Replacements in an antibody Fv directed at monomethylamine corrinoid protein 1

The target was the B12-binding N-terminal domain of monomethylamine corrinoid protein 1 from Methanosarcina acetivorans.

Target sequence: MANQEIFDKLTNAIATQNVAGCAQLAQEALDAGISPLDIITKGLSPGMKIIGDKFEAAEVFLPQIMMSAKAMEAAMKVLTPELEKTKVEGE

Starting Fv, numbered sequentially along each chain: VH: EVTLKESGPALVKPTQTLTLTCTFSGFSLSTGFYFFGWIRQPPGKALEWLANIFSIDIKVYNPSLKNRLTISKDTSKNQVVLTMTNMDPVDTATYYCARTKGFDDIVWGQGTMVTVSS VL: DIQMTQSPSSLSASVGDRVTITCLASEDIDGFLAWYQQKPGKAPKLLIYAADNLQSGVPSRFSGSGSGTDYTLTISSLQPEDFATYYCQQYHGKELTFGGGTKVEIK

Modelled complex:
Amino acid sequence: MANQEIFDKLTNAIATQNVAGCAQLAQEALDAGISPLDIITKGLSPGMKIIGDKFEAAEVFLPQIMMSAKAMEAAMKVLTPELEKTKVEGE
Amino acid sequence: EVTLKESGPALVKPTQTLTLTCTFSGFSLSTGFYFFGWIRQPPGKALEWLANIFSIDIKVYNPSLKNRLTISKDTSKNQVVLTMTNMDPVDTATYYCARTKGFDDIVWGQGTMVTVSS
Amino acid sequence: DIQMTQSPSSLSASVGDRVTITCLASEDIDGFLAWYQQKPGKAPKLLIYAADNLQSGVPSRFSGSGSGTDYTLTISSLQPEDFATYYCQQYHGKELTFGGGTKVEIK
């Protein structure tokens, strides 16, 4: 249950263009022992899908997607070092 | 150093399908959120946007050309691919690829000239 | 889609002149407009983003202004390296449309 709450917060931070908040939540998820892959696939990617679906429906435009992408990038800067560790240690 | 390089045929016959590949170096398609675009410029004429693809596989096409265009990405090869069907001499242009991760951060390829003639 | 009408299509100017180039959007683009410089045989170079933000490394003689549908690029004192073609591009809509370009030529 706690992991799903963190994933929902990550998803919402992406969908609402909360750049700094998304990076902070990614670190909190790592500190809680959640794998970088789960953070991406269960938290971050669903947020990008929400914004993408809104774009297809003409509810948002390119600036909103680009800001959501910046939020994703900020989270990825936190997660990428941890992903590289799992590749070296046994993937 | 981020670089982009367009590759494809320099000469295409009318009705043939053009396939252009944009190869990226200095970053990975698998770990970032960027969008990639194709732009063309006929000799002595204006820039014309063709298509974009987002890292999350959302695709946008120039509506006047959408029935002729397909954009895709191959993250394992660090490539973005444009296919344009039914080429005609009016499609003679320099074709550019570009990557942006925000409208303040854009990188262009050097362009590749494609001539369409018999 | 959003149409961009750029004017003039060409102009002649001397070194030191003040140059003004205009883009008119077919609908409100909320300042989501870029300006590019292009020299023959080269890819375009970003000058201005978000209507009025100067890109890193671009000389301060370049400035952008405007809102809504009307946007302007100004070169305050034209230099020899500024003879080029200039394009606006909107990025508010799905379609990333360019203006028709303005060729700035030496007088």

All structures and binding outcomes were predicted from models of the interface, not measured.

The first variant combined heavy-chain F to E at position 103 (CDR-H3) with light-chain Y to D at position 91 (CDR-L3). The phenylalanine had rested on target M66, and the tyrosine had grazed target L62 and P63. This variant and the running best, the starting Fv, were predicted to bind about the same. Both acids made only marginal contact and the pose shifted, so gains elsewhere may have offset the lost packing. Variants that merely tied were not carried forward.

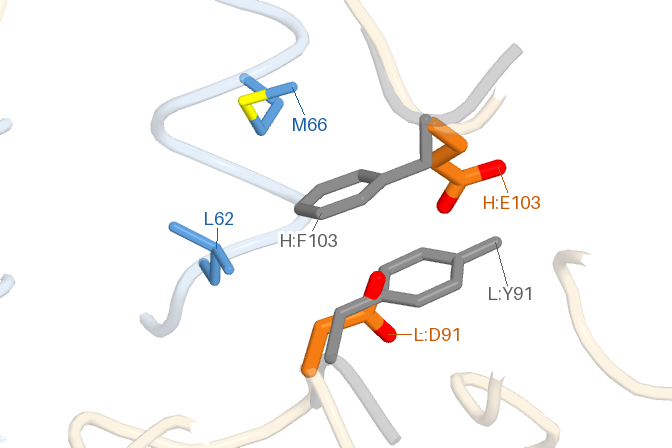
Heavy-chain F to E at position 103 and light-chain Y to D at position 91, with old side chains gray, new ones orange, and target L62 and M66 blue. In every panel, a dashed line is a polar contact in that particular model; the description keeps to bonds found in a majority of the models.

In the light chain, H to W at position 92 was paired with K to V at position 94. The original residues had touched target F61 and F55, respectively. Predicted binding deteriorated. The tryptophan reached target F61 and P63 and formed a backbone hydrogen bond with L62, while the valine met target F55 and A58. These added contacts did not explain the decline.

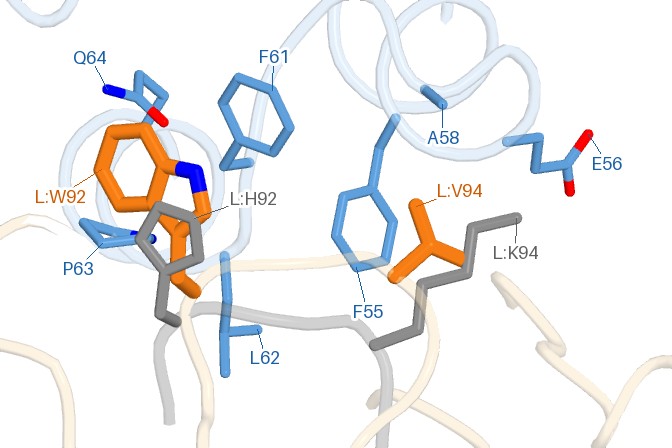
Light-chain H to W at position 92 and K to V at position 94, near target F55, A58, F61, L62 and P63.

Heavy-chain I to M at position 56 (CDR-H2) accompanied light-chain H to L at position 92, altering residues that lay against target M48 and F61. Relative to the running best, modelled complex formation seemed unaffected. The methionine extended to target S45 and M72, and the leucine kept target F61. Heavy-chain F54 and I58 lost contact with target L62 and F55, possibly cancelling the benefit of the longer reach.

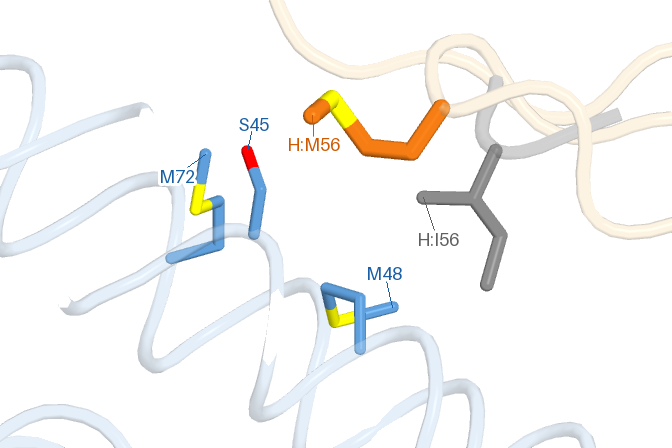
Heavy-chain I to M at position 56, with target S45, M48 and M72.

Heavy-chain Y to N at position 34 (CDR-H1) was combined with light-chain K to M at position 94. The tyrosine had brushed target E73, and the lysine had lain against target F55. The complex was predicted to bind less tightly than the running best. No reliable pose emerged, leaving the cause unresolved.

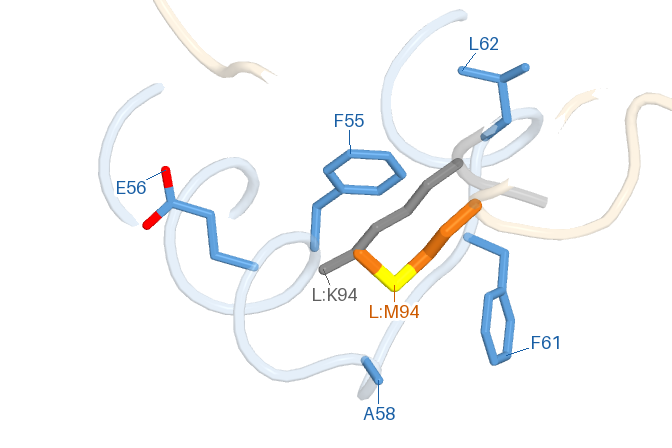
Light-chain K to M at position 94, with target F55, A58 and F61.

The next variant carried heavy-chain F to Y at position 33 and I to S at position 58. The phenylalanine had contacted target M48 and A69, and the isoleucine target G52 and F55. The prediction was a probable wash. The tyrosine touched target M48 and M72, while the serine hydrogen-bonded to the backbone of target G52 and met F55 and E56. That bond may have compensated for the smaller nonpolar surface.

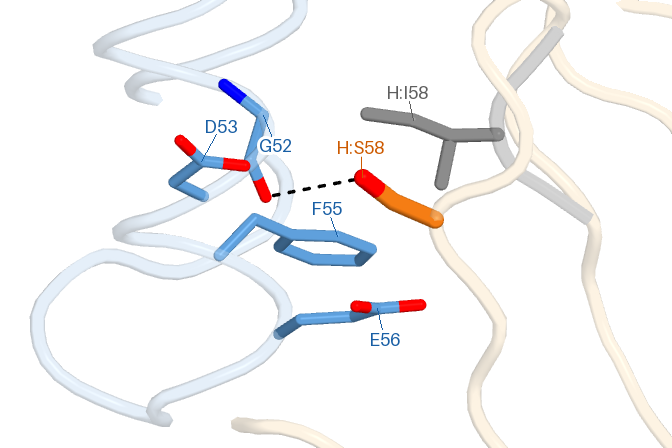
Heavy-chain I to S at position 58, with target G52, F55 and E56.

Heavy-chain F to V at position 54 came with V to I at position 60 in the same loop. The ring had covered target L62 and I65, and the original valine had touched target F55. The computed binding outlook was likely negative. Heavy-chain I60 retained target F55, but V54 scarcely reached target I65, suggesting that a short side chain left this hydrophobic patch poorly covered.

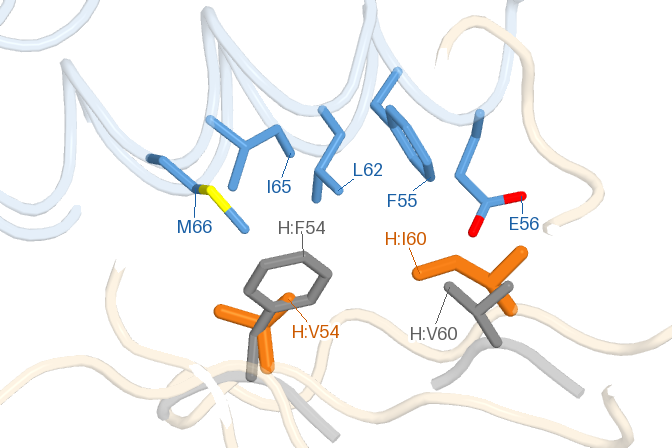
Heavy-chain F to V at position 54 and V to I at position 60, with target F55, L62 and I65.

Heavy-chain F to D at position 103 and light-chain K to A at position 94 changed residues that sat against target M66 and F55. Compared with the running best, the variant was predicted to bind more weakly. It could not be placed with confidence. Both replacements removed nonpolar surface, but no contacts were available to test that explanation.

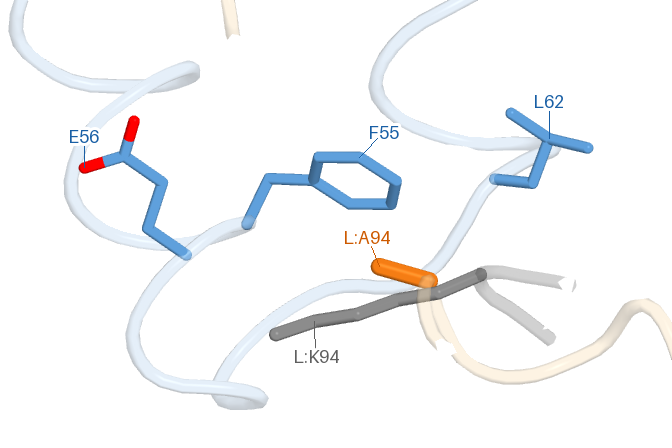
Light-chain K to A at position 94, with target F55, E56 and L62.

Heavy-chain I to F at position 58 was paired with light-chain L to Y at position 96. The isoleucine had touched target G52 and F55, and the leucine target L62. Predicted binding persisted essentially unchanged. Both rings kept those contacts, adding target I65 and M66, respectively. Neighboring binder residues lost contacts with target F61, L62 and A69, so the extra bulk apparently just redistributed the packing.

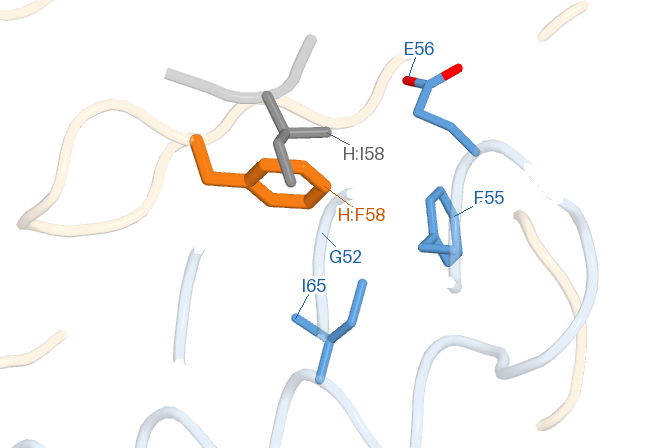
Heavy-chain I to F at position 58, with target G52, F55 and I65.

Another heavy-chain variant joined T to W at position 31 with I to H at position 58. The threonine had skimmed target M76, and the isoleucine had met target G52 and F55. In the model, the pair seemed to leave complex formation unaffected. The tryptophan lay against target I40 and M76, and the histidine hydrogen-bonded to the backbone of target G52 and touched E56. Heavy-chain position 58 thus appeared tolerant of small, aromatic and polar side chains.

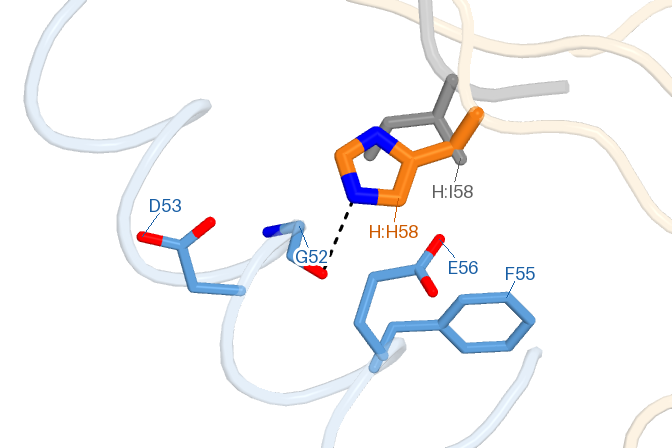
Heavy-chain I to H at position 58, with target G52, F55 and E56.

Light-chain H to G at position 92 and K to L at position 94 replaced the residues resting on target F61 and F55. The complex was predicted to bind more tightly, and this variant became the running best. The glycine made little contact, but the leucine settled among target F55, A58 and F61, and the intervening light-chain G93 gained a backbone-to-backbone hydrogen bond with target L62. Leucine plausibly suited this nonpolar patch better than a charged lysine, while glycine may have let the loop approach it. Neither replacement was tested alone.

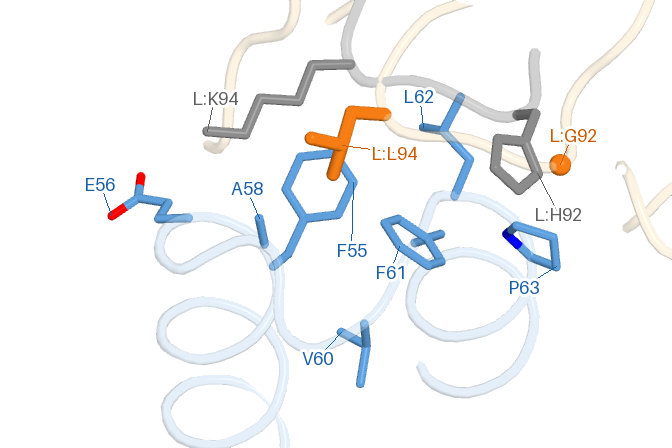
Light-chain H to G at position 92 and K to L at position 94, with target F55, A58, F61 and L62.

On that background, heavy-chain Y to N at position 34 was combined with I to L at position 56. The tyrosine had no persistent target contact, and the isoleucine touched target M48. The computed result was a probable wash. The asparagine also stayed off the target and the leucine kept target M48, consistent with a peripheral change alongside a conservative one.

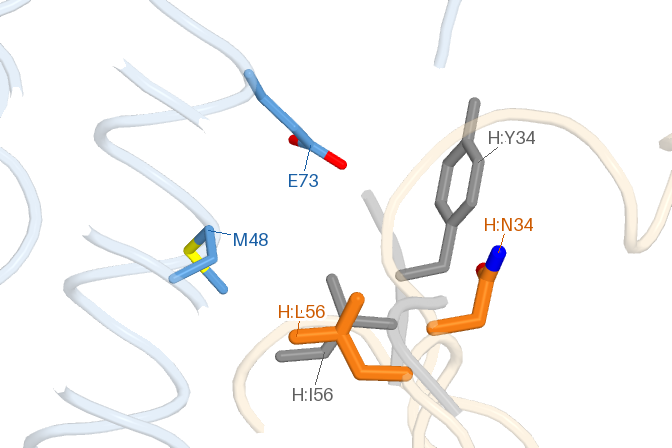
Heavy-chain Y to N at position 34 and I to L at position 56, with target M48 and E73.

Heavy-chain F to M at position 35 accompanied light-chain L to M at position 96. In the running best, the phenylalanine contacted target L62 and M66, and the leucine target L62. The predicted binding outlook was likely positive, and both replacements were carried forward. Heavy-chain M35 kept only target M66, light-chain M96 spanned target L62 and M66, and light-chain Y91 also reached that methionine. Together, the flexible side chains may have fitted more closely around target M66.

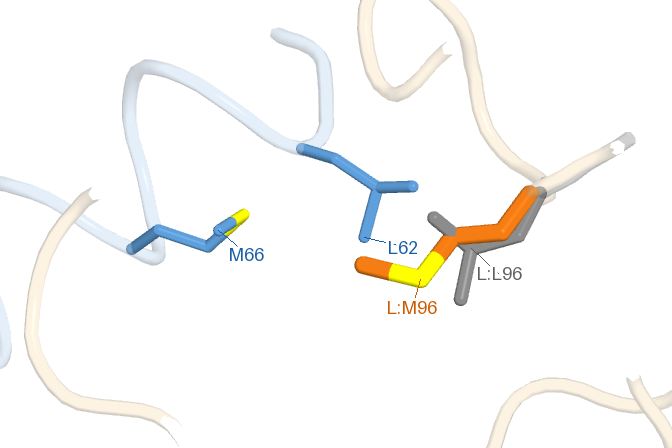
Light-chain L to M at position 96, with target L62 and M66.

Next came heavy-chain F to I at position 103 and light-chain G to L at position 93. The ring had spanned target P63, M66 and M67, and the glycine had hydrogen-bonded to the backbone of target L62. Against the running best, the variant was predicted to bind more weakly. The backbone bond survived, but the isoleucine reached only target M66, which light-chain M96 no longer touched. Disturbed packing around that methionine, or reduced loop freedom without glycine, could have been responsible.

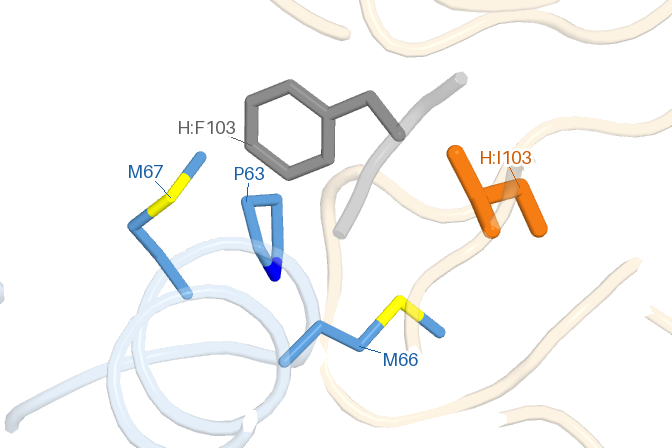
Heavy-chain F to I at position 103, with target P63, M66 and M67.

Heavy-chain F to Y at position 54 was paired with light-chain G to M at position 92. The phenylalanine had rested on target L62 and I65, and the glycine had grazed target F61 and P63. Predicted binding deteriorated sharply, and no dependable pose was available to explain it. A hydroxyl facing nonpolar residues or a less flexible light-chain loop remained conjectures.

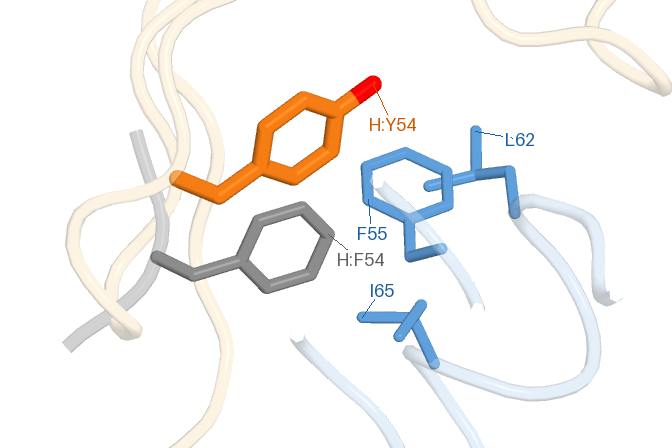
Heavy-chain F to Y at position 54, with target F55, L62 and I65.

Heavy-chain I to M at position 56 was then combined with light-chain F to V at position 32 (CDR-L1). The old residues had touched target M48 and P63, respectively. Relative to the running best, the pair seemed to strongly disfavor modelled complex formation. The valine kept target P63, but the new methionine only brushed target M48 and I65, and heavy-chain M35 moved from target M66 to L62. Because the same replacement at position 56 had been tolerated earlier, loss of the light-chain ring or the changed background was the likelier cause.

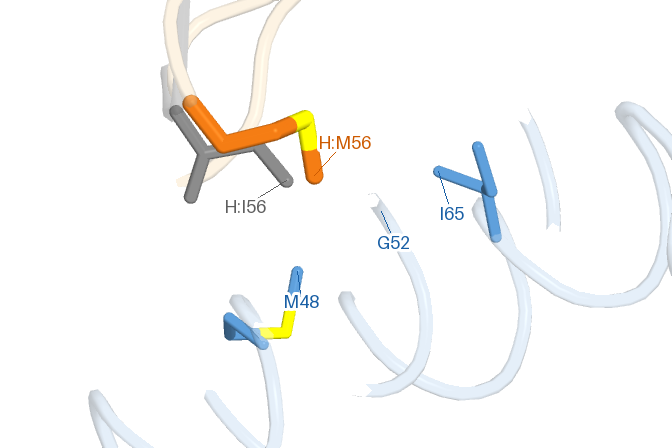
Heavy-chain I to M at position 56, with target M48, G52 and I65.

In the heavy chain, K to V at position 101 came with F to M at position 103. The lysine had formed a salt bridge with target E73 while lying near the like-charged target K77, and the ring had covered target P63, M66 and M67. The complex was predicted to bind more tightly, making this variant the running best. The valine sat against target A69, K70 and E73, the methionine kept target M66, and heavy-chain D105 gained a salt bridge with target K70. Closer helix packing, less repulsion near target K77 and the new ion pair may have outweighed the lost contacts, although the two replacements were not separated.

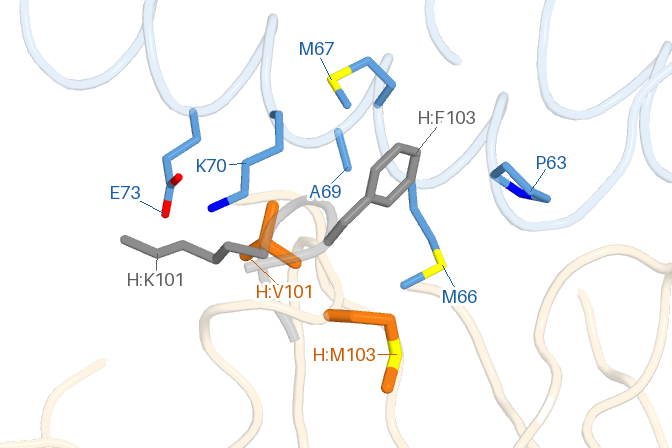
Heavy-chain K to V at position 101 and F to M at position 103, with target M66, A69, K70 and E73.

Heavy-chain F to M at position 33 was combined with V to K at position 101. The phenylalanine had contacted target M48, I65 and A69, and the valine target A69, K70 and E73. The prediction was a probable large impairment. The methionine exchanged target I65 for M72, and the lysine regained its salt bridge with target E73, while heavy-chain D105 lost its bridge to target K70. This fitted a preference for valine at position 101, though removal of the ring could also have contributed.

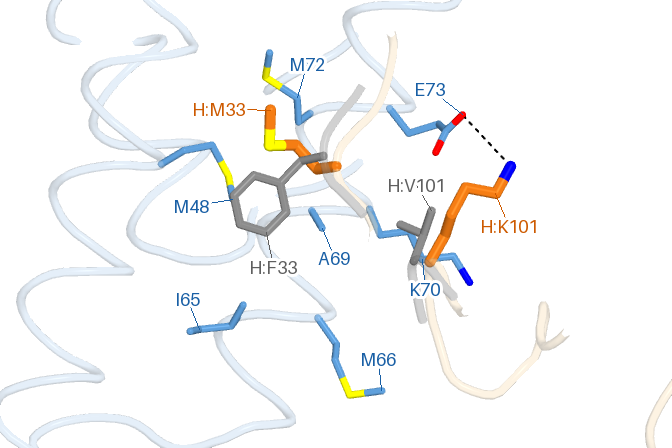
Heavy-chain F to M at position 33 and V to K at position 101, with target M48, I65, A69, K70, M72 and E73.

The best design overall carried heavy-chain M35, V101 and M103 with light-chain G92, L94 and M96. It was predicted to bind far better than the starting Fv, through a confidently modelled interface.

Final sequence: VH: EVTLKESGPALVKPTQTLTLTCTFSGFSLSTGFYMFGWIRQPPGKALEWLANIFSIDIKVYNPSLKNRLTISKDTSKNQVVLTMTNMDPVDTATYYCARTVGMDDIVWGQGTMVTVSS VL: DIQMTQSPSSLSASVGDRVTITCLASEDIDGFLAWYQQKPGKAPKLLIYAADNLQSGVPSRFSGSGSGTDYTLTISSLQPEDFATYYCQQYGGLEMTFGGGTKVEIK

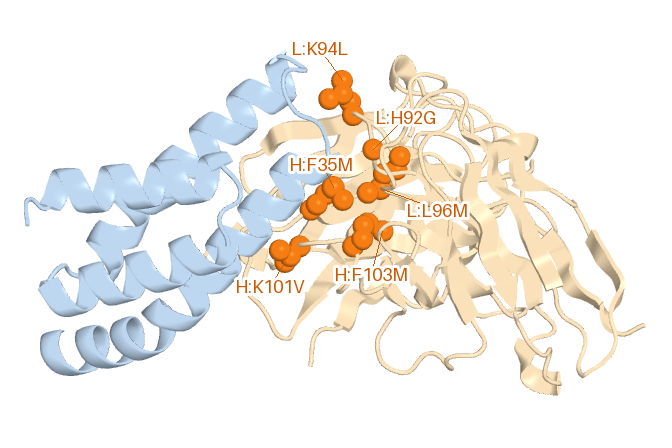
The final complex, with the target pale blue, the binder pale orange and side chains that differ from the start as orange spheres.

Overall, the predictions favored a largely nonpolar binder surface over target F55, F61, L62, I65, M66 and A69. In the light chain, they favored G92 together with L94, which covered target F55, A58 and F61 beside a backbone hydrogen bond from G93 to target L62. Around target L62 and M66, they favored flexible methionines at heavy-chain positions 35 and 103 and light-chain position 96. Along the target helix, they favored compact heavy-chain V101, with heavy-chain D104 and D105 pairing with target K70. Heavy-chain position 58 accepted varied chemistry.

The changes to avoid were replacing the phenylalanine at heavy-chain position 54, removing the rings at heavy-chain position 33 or light-chain position 32, and enlarging light-chain G92 or G93. Alanine, valine and methionine at light-chain position 94 also appeared only in variants with weaker predicted binding. Because every variant carried two replacements, these preferences were better supported as combinations than as rules for single residues.